Nanobody design against a cyclophilin TM1367-like domain

The target is a cyclophilin TM1367-like domain-containing protein from the TACK group of archaea, and the sequence used may be just one of its domains.

Target sequence: MKRLRVYTKATGFVEIELLYDRNPKTVNAVLRVLPIESMALRWGDEVYFEVPVYIEKENAQEIVEKGDVAYWDTGHCICIFFGPTPATMRDEIRAAEPVNVFGRVIGDPEVFRRVRSGDKIRLELVRS

Starting nanobody: EVQLVESGGGLVQAGGSLRLSCVASGITLSSISNAWYRQPPGNERDWVATIIKKYTDYADSVKGRFTVSRDNAKNTLYLQMNSLEPEDTATYYCWDLPRKIWGQGTLVTVSS

Computed backbone of the complex, before any changes:
């Protein structure tokens, strides 16, 4: 199965498994535009960055899990969740609005806590 | 023509307050990611606060002292800055994600 990796200076390379069964159109749309270079933005325990993907909500969800990687159609962004966001209530991880979850961080998503708004971020296909 | 114009900066004593405004023209600020950044003299631009829909988030250094808000009727983003410290001295910029534009900035100087 294809894997992605995301790179920032703060984290090094972090691999992402693709979740074809949840949002297959979103997976395919992201694959078509790789590699992506962008600017990371923080929003609580979320890193998000703009991507040249212009699709609508698919099987979108507000409540996500730690390590989920999703596409936010309103902002045309990929989002990486590693904990509570400003939208979170109690012990959940909640996006600002429903997002298309299409991947999951492999390894410890807490490394993204090192990322600051303004950091360069790169997303690419893992060669195999 | 799309513009973001910051205002409300000035000289203030430590412990004081200022309210910054960012008026948008040619675009609507509503509902997408809007943010405040600041650039201290001789330093890089730092993130201060973000508003997405009704939700807000803040840098640790300003949490509890600063409040970001948006008035959609006036197409204006605000930053209420309380309990100002000399370390808050910077040029403050607003940012609009959909247009990827910055304003020209407004200088805030906090004297000891």
């Amino acid at each position: 199965m294809k894997r992605l990796r995301v790179y920032t200076k703060a984290t090094g390379f972090v691999e992402i498994e693709l979740l074809y069964d949840r949002n297959p159109k979103t997976v395919n749309a992201v694959l078509r535009v790789l590699p992506i270079e962008s600017m990371a933005l923080r929003w609580g325990d979320e890193v998000y960055f703009e991507v040249p993907v212009y699709i609508e909500k698919e099987n979108a969800q507000e409540i996500v899990e730690k390590g989920d990687v999703a596409y936010w159609d309103t902002g045309h962004c990929i989002c990486i969740f590693f904990g509570p966001t400003p939208a979170t209530m109690r012990d959940e991880i909640r996006a600002a609005e429903p997002v298309n979850v299409f991947g999951r961080v492999i390894g410890d998503p807490e490394v993204f806590r090192r990322v600051r708004s303004g950091d360069k971020i790169r997303l690419e296909l893992v060669r195999s | 023509e799309v513009q973001l114009v910051e205002s409300g900066g000035g000289l203030v004593q430590a412990g004081g307050s200022l309210r910054l405004s960012c008026v948008a023209s040619g675009i609507t600020l509503s509902s997408i990611s809007n943010a405040w950044y600041r650039q201290p003299p001789g330093n890089e631009r730092d993130w201060v606060a973000t508003i997405i829909k009704k939700y807000t988030d803040y840098a640790d250094s300003v949490k509890g002292r600063f409040t970001v808000s948006r008035d959609n009727a006036k197409n204006t983003l605000y930053l209420q800055m309380n309990s100002l410290e000399p370390e808050d001295t910077a040029t403050y910029y607003c940012w609009d994600l959909p247009r990827k534009i910055w304003g020209q900035g407004t200088l805030v100087t906090v004297s000891s």

The site on the target includes the aromatic strand residues Trp43, Tyr48 and Trp72, the loop residues Gly44, Pro86, Ala87 and Ala96, and the helical residues Thr74 and Gly75. Glu50 and Glu97 add negative charge. Numbering is sequential along each chain and follows no antibody scheme. All structures and outcomes here are computed predictions that have not been tested experimentally.

The starting binder surrounds target Trp43 with Ile52, Tyr55 and Asp57 of CDR2. Its CDR1 meets target Tyr48 and Thr74, while its CDR3 sets Leu97 against target Trp72 and pairs Lys100 with target Glu50. Each variant is made from and compared with the reference, the best design so far, which is initially the starting nanobody.

1. I52L+D57N, in CDR2, is predicted to be deleterious. Binder Ile52 and Asp57 both rest against target Trp43, and Asp57 also meets target Pro86 and hydrogen-bonds to the backbone of target Gly44. Leucine moves a branch point and asparagine removes a charge, so either could disturb this fit. The variant cannot be placed reliably on the target, leaving its new contacts unknown.

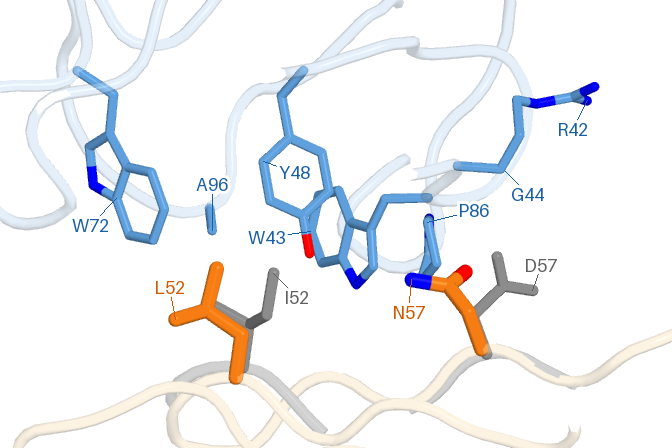
I52L+D57N is laid onto the reference pose, with old side chains gray, new ones orange, and target residues including Trp43, Gly44 and Pro86 blue. In every panel, a dashed line is a polar contact in that particular model; the text goes by what most predictions agree on, which may be fewer bonds.

2. Y55R+T56D underperforms in silico. Binder Tyr55 lies against target Trp43, Pro86 and Ala87, while its neighbour Thr56 only grazes that proline. No dependable pose emerges, but two new charges plausibly suit this largely nonpolar patch poorly.

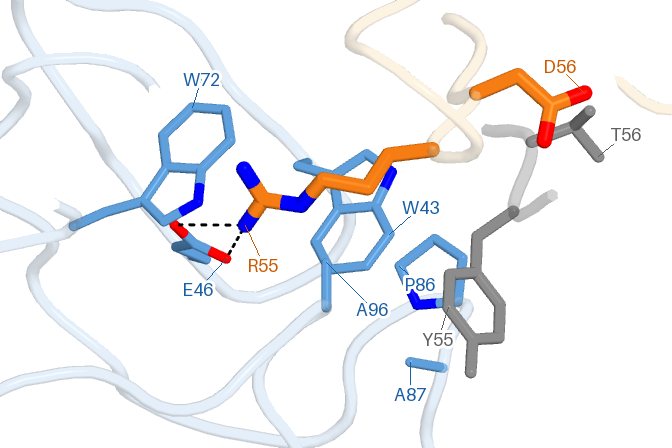
Y55R+T56D is shown with target Trp43, Pro86 and Ala87.

3. I52Y+D57E is a poorer predicted binder. Both side chains beside target Trp43 grow, one gaining an aromatic ring and the other a methylene group. Crowding is possible, but the binding geometry is uncertain and the two effects cannot be separated.

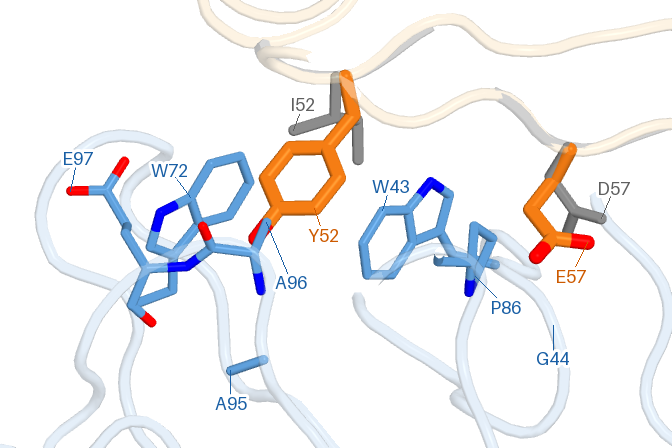
I52Y+D57E is overlaid on the reference pose near target Trp43, Gly44 and Trp72.

4. T50A+D57Y is predicted to be deleterious. Alanine trims binder Thr50, which lightly touches target Trp43 and Tyr48. Tyrosine puts a bulky ring in place of the small acid that bonds to target Gly44. That bond may be lost, though there is no reliable model to confirm it.

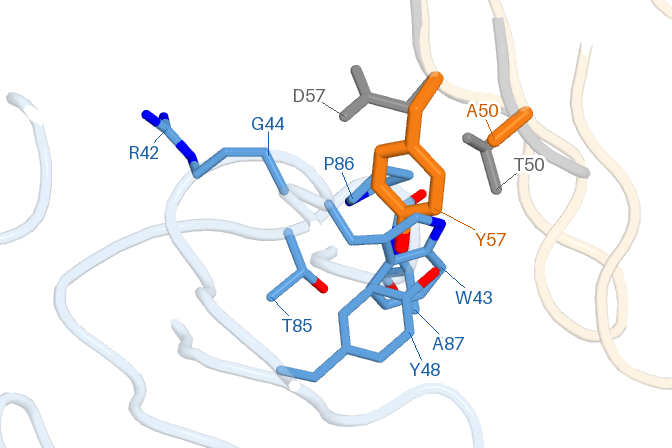
T50A+D57Y is laid onto the reference pose beside target Trp43, Gly44 and Tyr48.

5. With T50V+I52M, the binder underperforms in silico. Both positions border target Trp43, and both new residues are hydrophobic, yet the variant finds no convincing placement. This suggests that shape, or the threonine hydroxyl, matters beyond simple hydrophobicity.

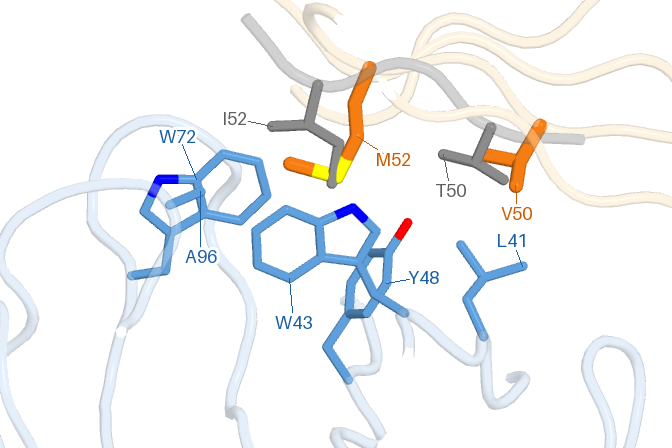
T50V+I52M appears with target Trp43, Tyr48 and Trp72.

6. K53Y+Y55K gives a poorer predicted binder. In the reference, binder Lys53 brushes target Ala96 and Glu97. The swap takes a positive charge away from that glutamate and removes the ring lying on target Trp43 and Pro86. Either loss could matter, but the new contacts are unresolved.

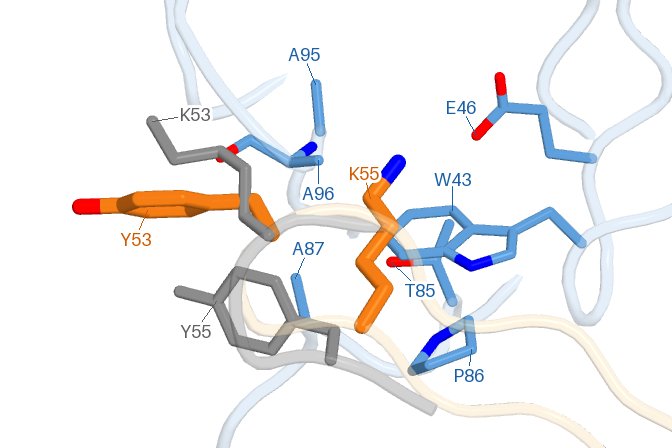
K53Y+Y55K is superimposed on the reference pose near target Trp43, Pro86 and Ala96.

7. T56L+L97V is predicted to be deleterious. Binder Thr56 is marginal to the interface, whereas Leu97 of CDR3 sits against target Trp72 and Cys77. The shorter valine may fail to reach them, although the pose is too uncertain to tell.

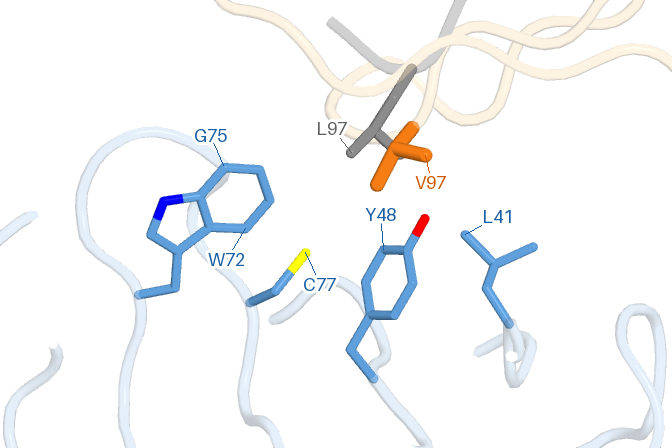
L97V is shown with target Trp72, Gly75 and Cys77.

8. D57Y+L97I underperforms in silico. It removes the binder's acid beside target Gly44 and reshapes the side chain against target Trp72. Disturbing CDR2 and CDR3 together may be why no clear binding mode appears. The starting nanobody remains the reference.

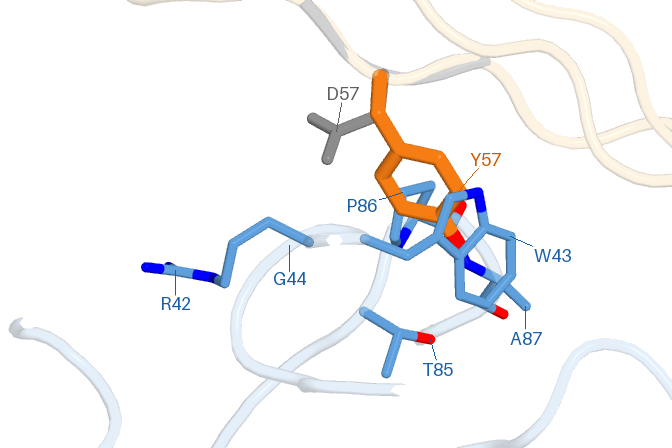
D57Y is laid onto the reference pose beside target Trp43, Gly44 and Pro86.

9. S33A+P98L is predicted to be beneficial and becomes the reference. In CDR1, binder Ser33 hydrogen-bonds to target Tyr48, while alanine keeps only a glancing contact, so the bond appears dispensable. Position 98 in CDR3 has no persistent target contact before or after, although replacing proline may relax the loop. Elsewhere, binder Lys53 settles against target Glu97. The contacts at the mutated positions do not explain the gain.

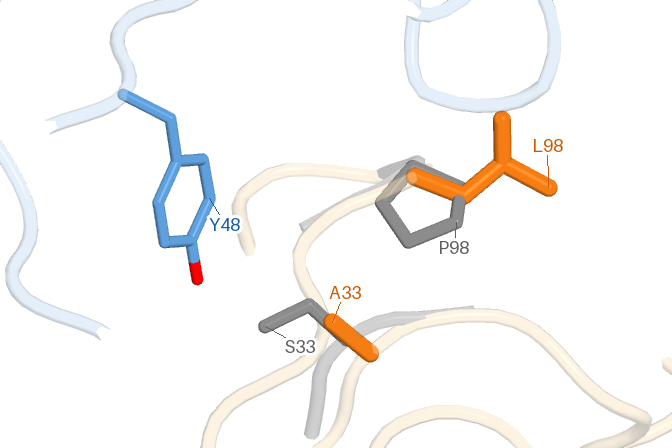
S33A+P98L is shown with target Tyr48.

10. K54D+D57N is a much poorer predicted binder. Binder Lys54 has no lasting contact with the target, so its charge reversal may act indirectly. Neutral Asn57 may be a weaker partner than aspartate for the backbone of target Gly44. No trustworthy pose is available to distinguish these ideas.

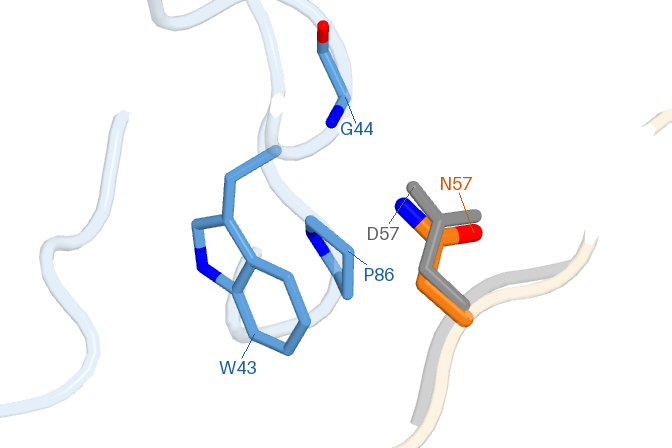
D57N is overlaid on the reference pose near target Trp43, Gly44 and Pro86.

11. S31D+I32S, in CDR1, outperforms in silico, and both mutations are carried forward. Binder Ile32 presses on target Thr74, whereas serine only skims Trp72, Thr74 and Gly75. Binder position 31, previously without a stable contact, now lightly touches target Trp72 and Thr74, and binder Lys53 loses its packing against target Glu97. A smaller, more polar CDR1 may be easier to accommodate, but these faint contacts offer no clear explanation.

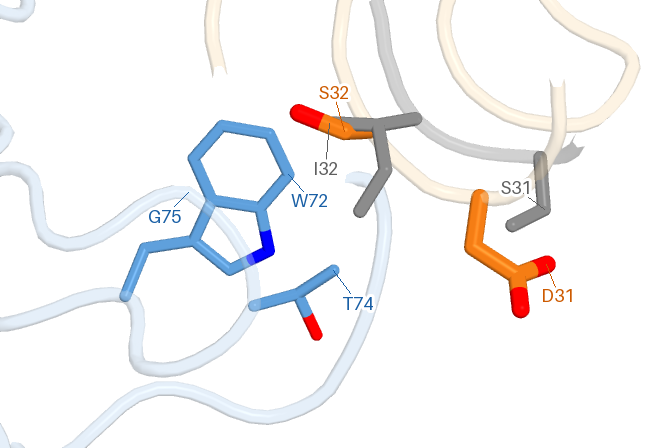
S31D+I32S appears beside target Trp72, Thr74 and Gly75.

12. D57L+L97V is predicted to be strongly deleterious. A leucine side chain cannot hydrogen-bond to target Gly44, and valine shortens the binder residue that now spans target Trp72, Gly75 and Cys77. Both are plausible costs, though the variant has no well-defined placement.

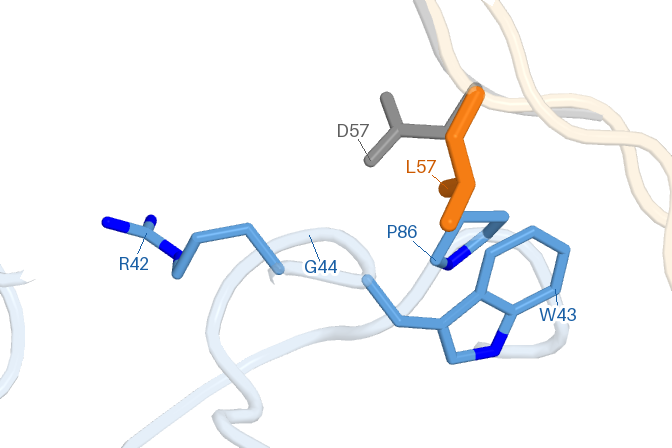
D57L is laid onto the reference pose near target Trp43, Gly44 and Pro86.

13. I52L+L97F underperforms by a wide margin in silico. In this reference, binder Ile52 fits against target Trp43, Trp72 and Ala96, and binder Leu97 also meets Trp72. The mutations keep both positions hydrophobic, so altered branching or added bulk is the likelier problem. The new arrangement cannot be modelled with confidence.

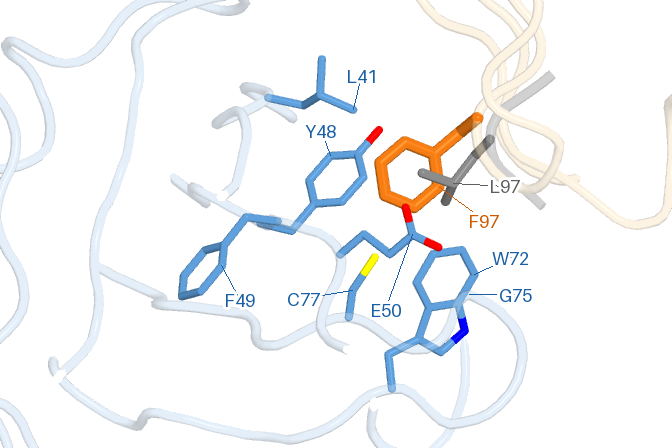
L97F is shown with target Tyr48, Trp72, Gly75 and Cys77.

14. D57E+R99N is a much better predicted binder and becomes the reference. Binder Glu57 keeps the aspartate's contacts with target Trp43 and Pro86 and its bond to the Gly44 backbone. Position 99 in CDR3 makes no sustained contact as either residue. Elsewhere, binder Lys53 regains target Glu97, and binder Leu98 comes to rest on target Gly75. The longer acid may let the loops seat better, or removing arginine may help indirectly. D57E also occurs in variant 3, so its partner mutation or the surrounding sequence evidently matters.

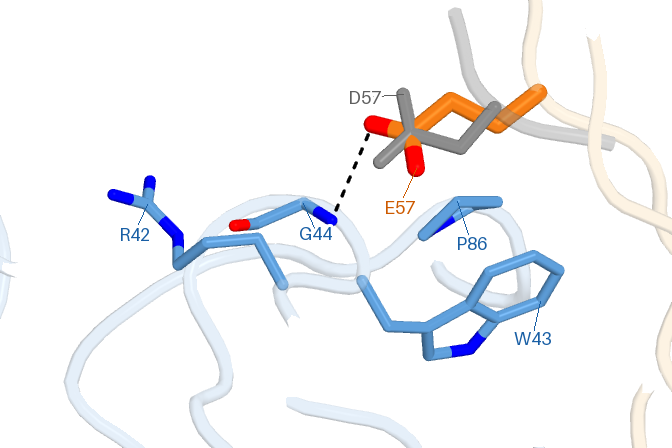
D57E is shown with target Arg42, Trp43, Gly44 and Pro86.

15. Y55V+E57D is predicted to be strongly deleterious. Binder Val55 still meets target Trp43, Pro86 and Ala87 but lacks the contact that tyrosine now makes with Ala96. Binder Asp57 keeps its packing but loses the bond to target Gly44. Aspartate makes that bond in other designs, so the loss may reflect shortening both side chains together.

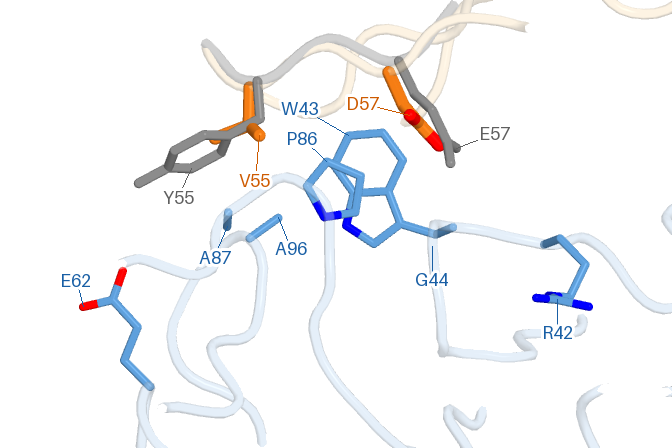
Y55V+E57D appears with target Trp43, Gly44, Pro86 and Ala96.

16. With S32I+A33G, the binder greatly underperforms in silico. Its Ile32 lies more firmly than serine against target Trp72 and Thr74, while Gly33 gives up alanine's light contacts with target Tyr48 and Trp72. In CDR2, Thr50 loses its packing against target Trp43, as do Ile52 and Tyr55 against target Ala96. Binder Trp47, in the framework, gains contact with target Ser117, and binder Lys53 bonds to the backbone of target Ala96. The CDR1 changes may shift the binder at the expense of CDR2 packing.

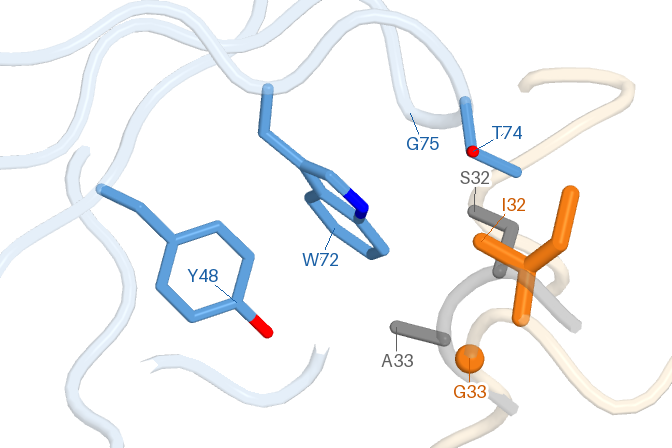
S32I+A33G is shown with target Tyr48, Trp72, Thr74 and Gly75.

17. I52L+E57D gives a much poorer predicted binder. Its Leu52 still meets target Trp43, Trp72 and Ala96, and its Asp57 keeps the glutamate's partners, including the bond to target Gly44. Binder Lys53 even adds a hydrogen bond to the backbone of target Ala96. The contacts do not account for the drop, which may arise from finer geometry.

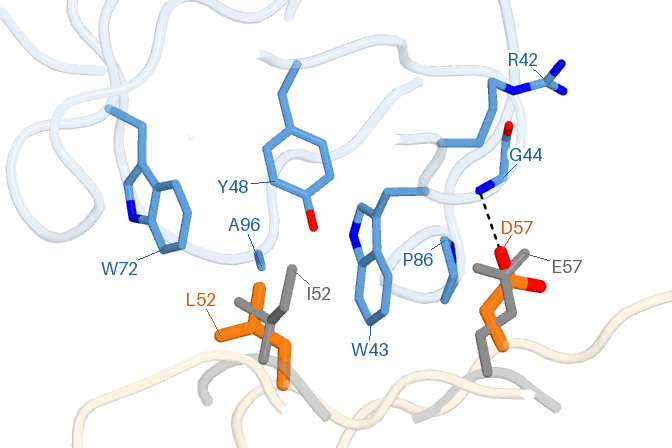
I52L+E57D appears with target Trp43, Gly44, Trp72 and Ala96.

18. I52V+L98F is predicted to be strongly deleterious. Valine removes a carbon from the binder side chain against target Trp43, Trp72 and Ala96, while phenylalanine enlarges the one on target Gly75. A gap at the first position or crowding at the second is plausible, but the pose is unresolved.

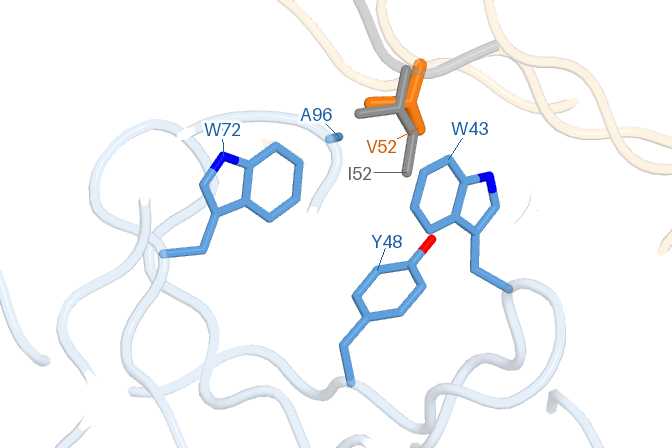
I52V is shown with target Trp43, Tyr48, Trp72 and Ala96.

The best design overall is variant 14, which carries S31D+I32S+S33A+D57E+P98L+R99N. It is a far better predicted binder than the starting nanobody, and its interface is modelled with confidence.

Final sequence: EVQLVESGGGLVQAGGSLRLSCVASGITLSDSANAWYRQPPGNERDWVATIIKKYTEYADSVKGRFTVSRDNAKNTLYLQMNSLEPEDTATYYCWDLLNKIWGQGTLVTVSS

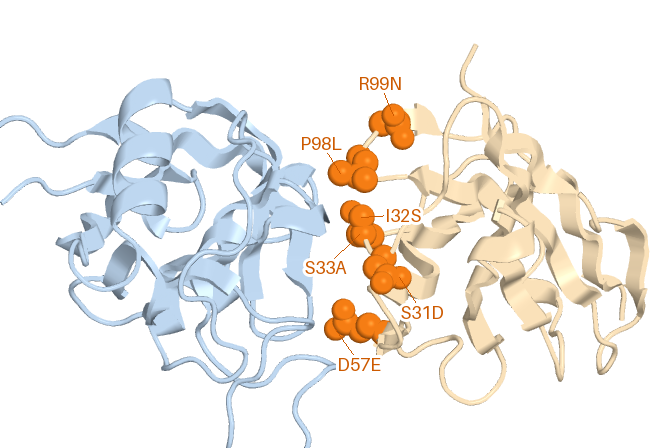
The final complex has the target in pale blue and the binder in pale orange, with side chains that differ from the start as orange spheres.

The predictions favor a binder whose CDR2 fits closely around target Trp43. The preferred set is Thr50, isoleucine at 52 reaching target Trp72 and Ala96, tyrosine at 55 covering target Pro86 and Ala87, and an acid at 57, glutamate in the best design, bonding to the backbone of target Gly44. In CDR3, binder Trp95, Leu97 and Leu98 supply nonpolar contacts to target Leu41, Trp72 and Gly75, respectively. Binder Lys53 and Lys100 form salt bridges with target Glu97 and Glu50. In CDR1, the predictions favor light contact through Asp31, Ser32 and Ala33.

The predictions disfavor variants that replace binder Ile52, Tyr55 or Leu97, even with other hydrophobic residues, as well as those that remove the acid at 57 or combine isoleucine at 32 with glycine at 33. Because every variant changes two residues, these preferences are inferences from pairs. They point to preserving the shapes against target Trp43 and Trp72 and keeping a carboxylate beside target Gly44.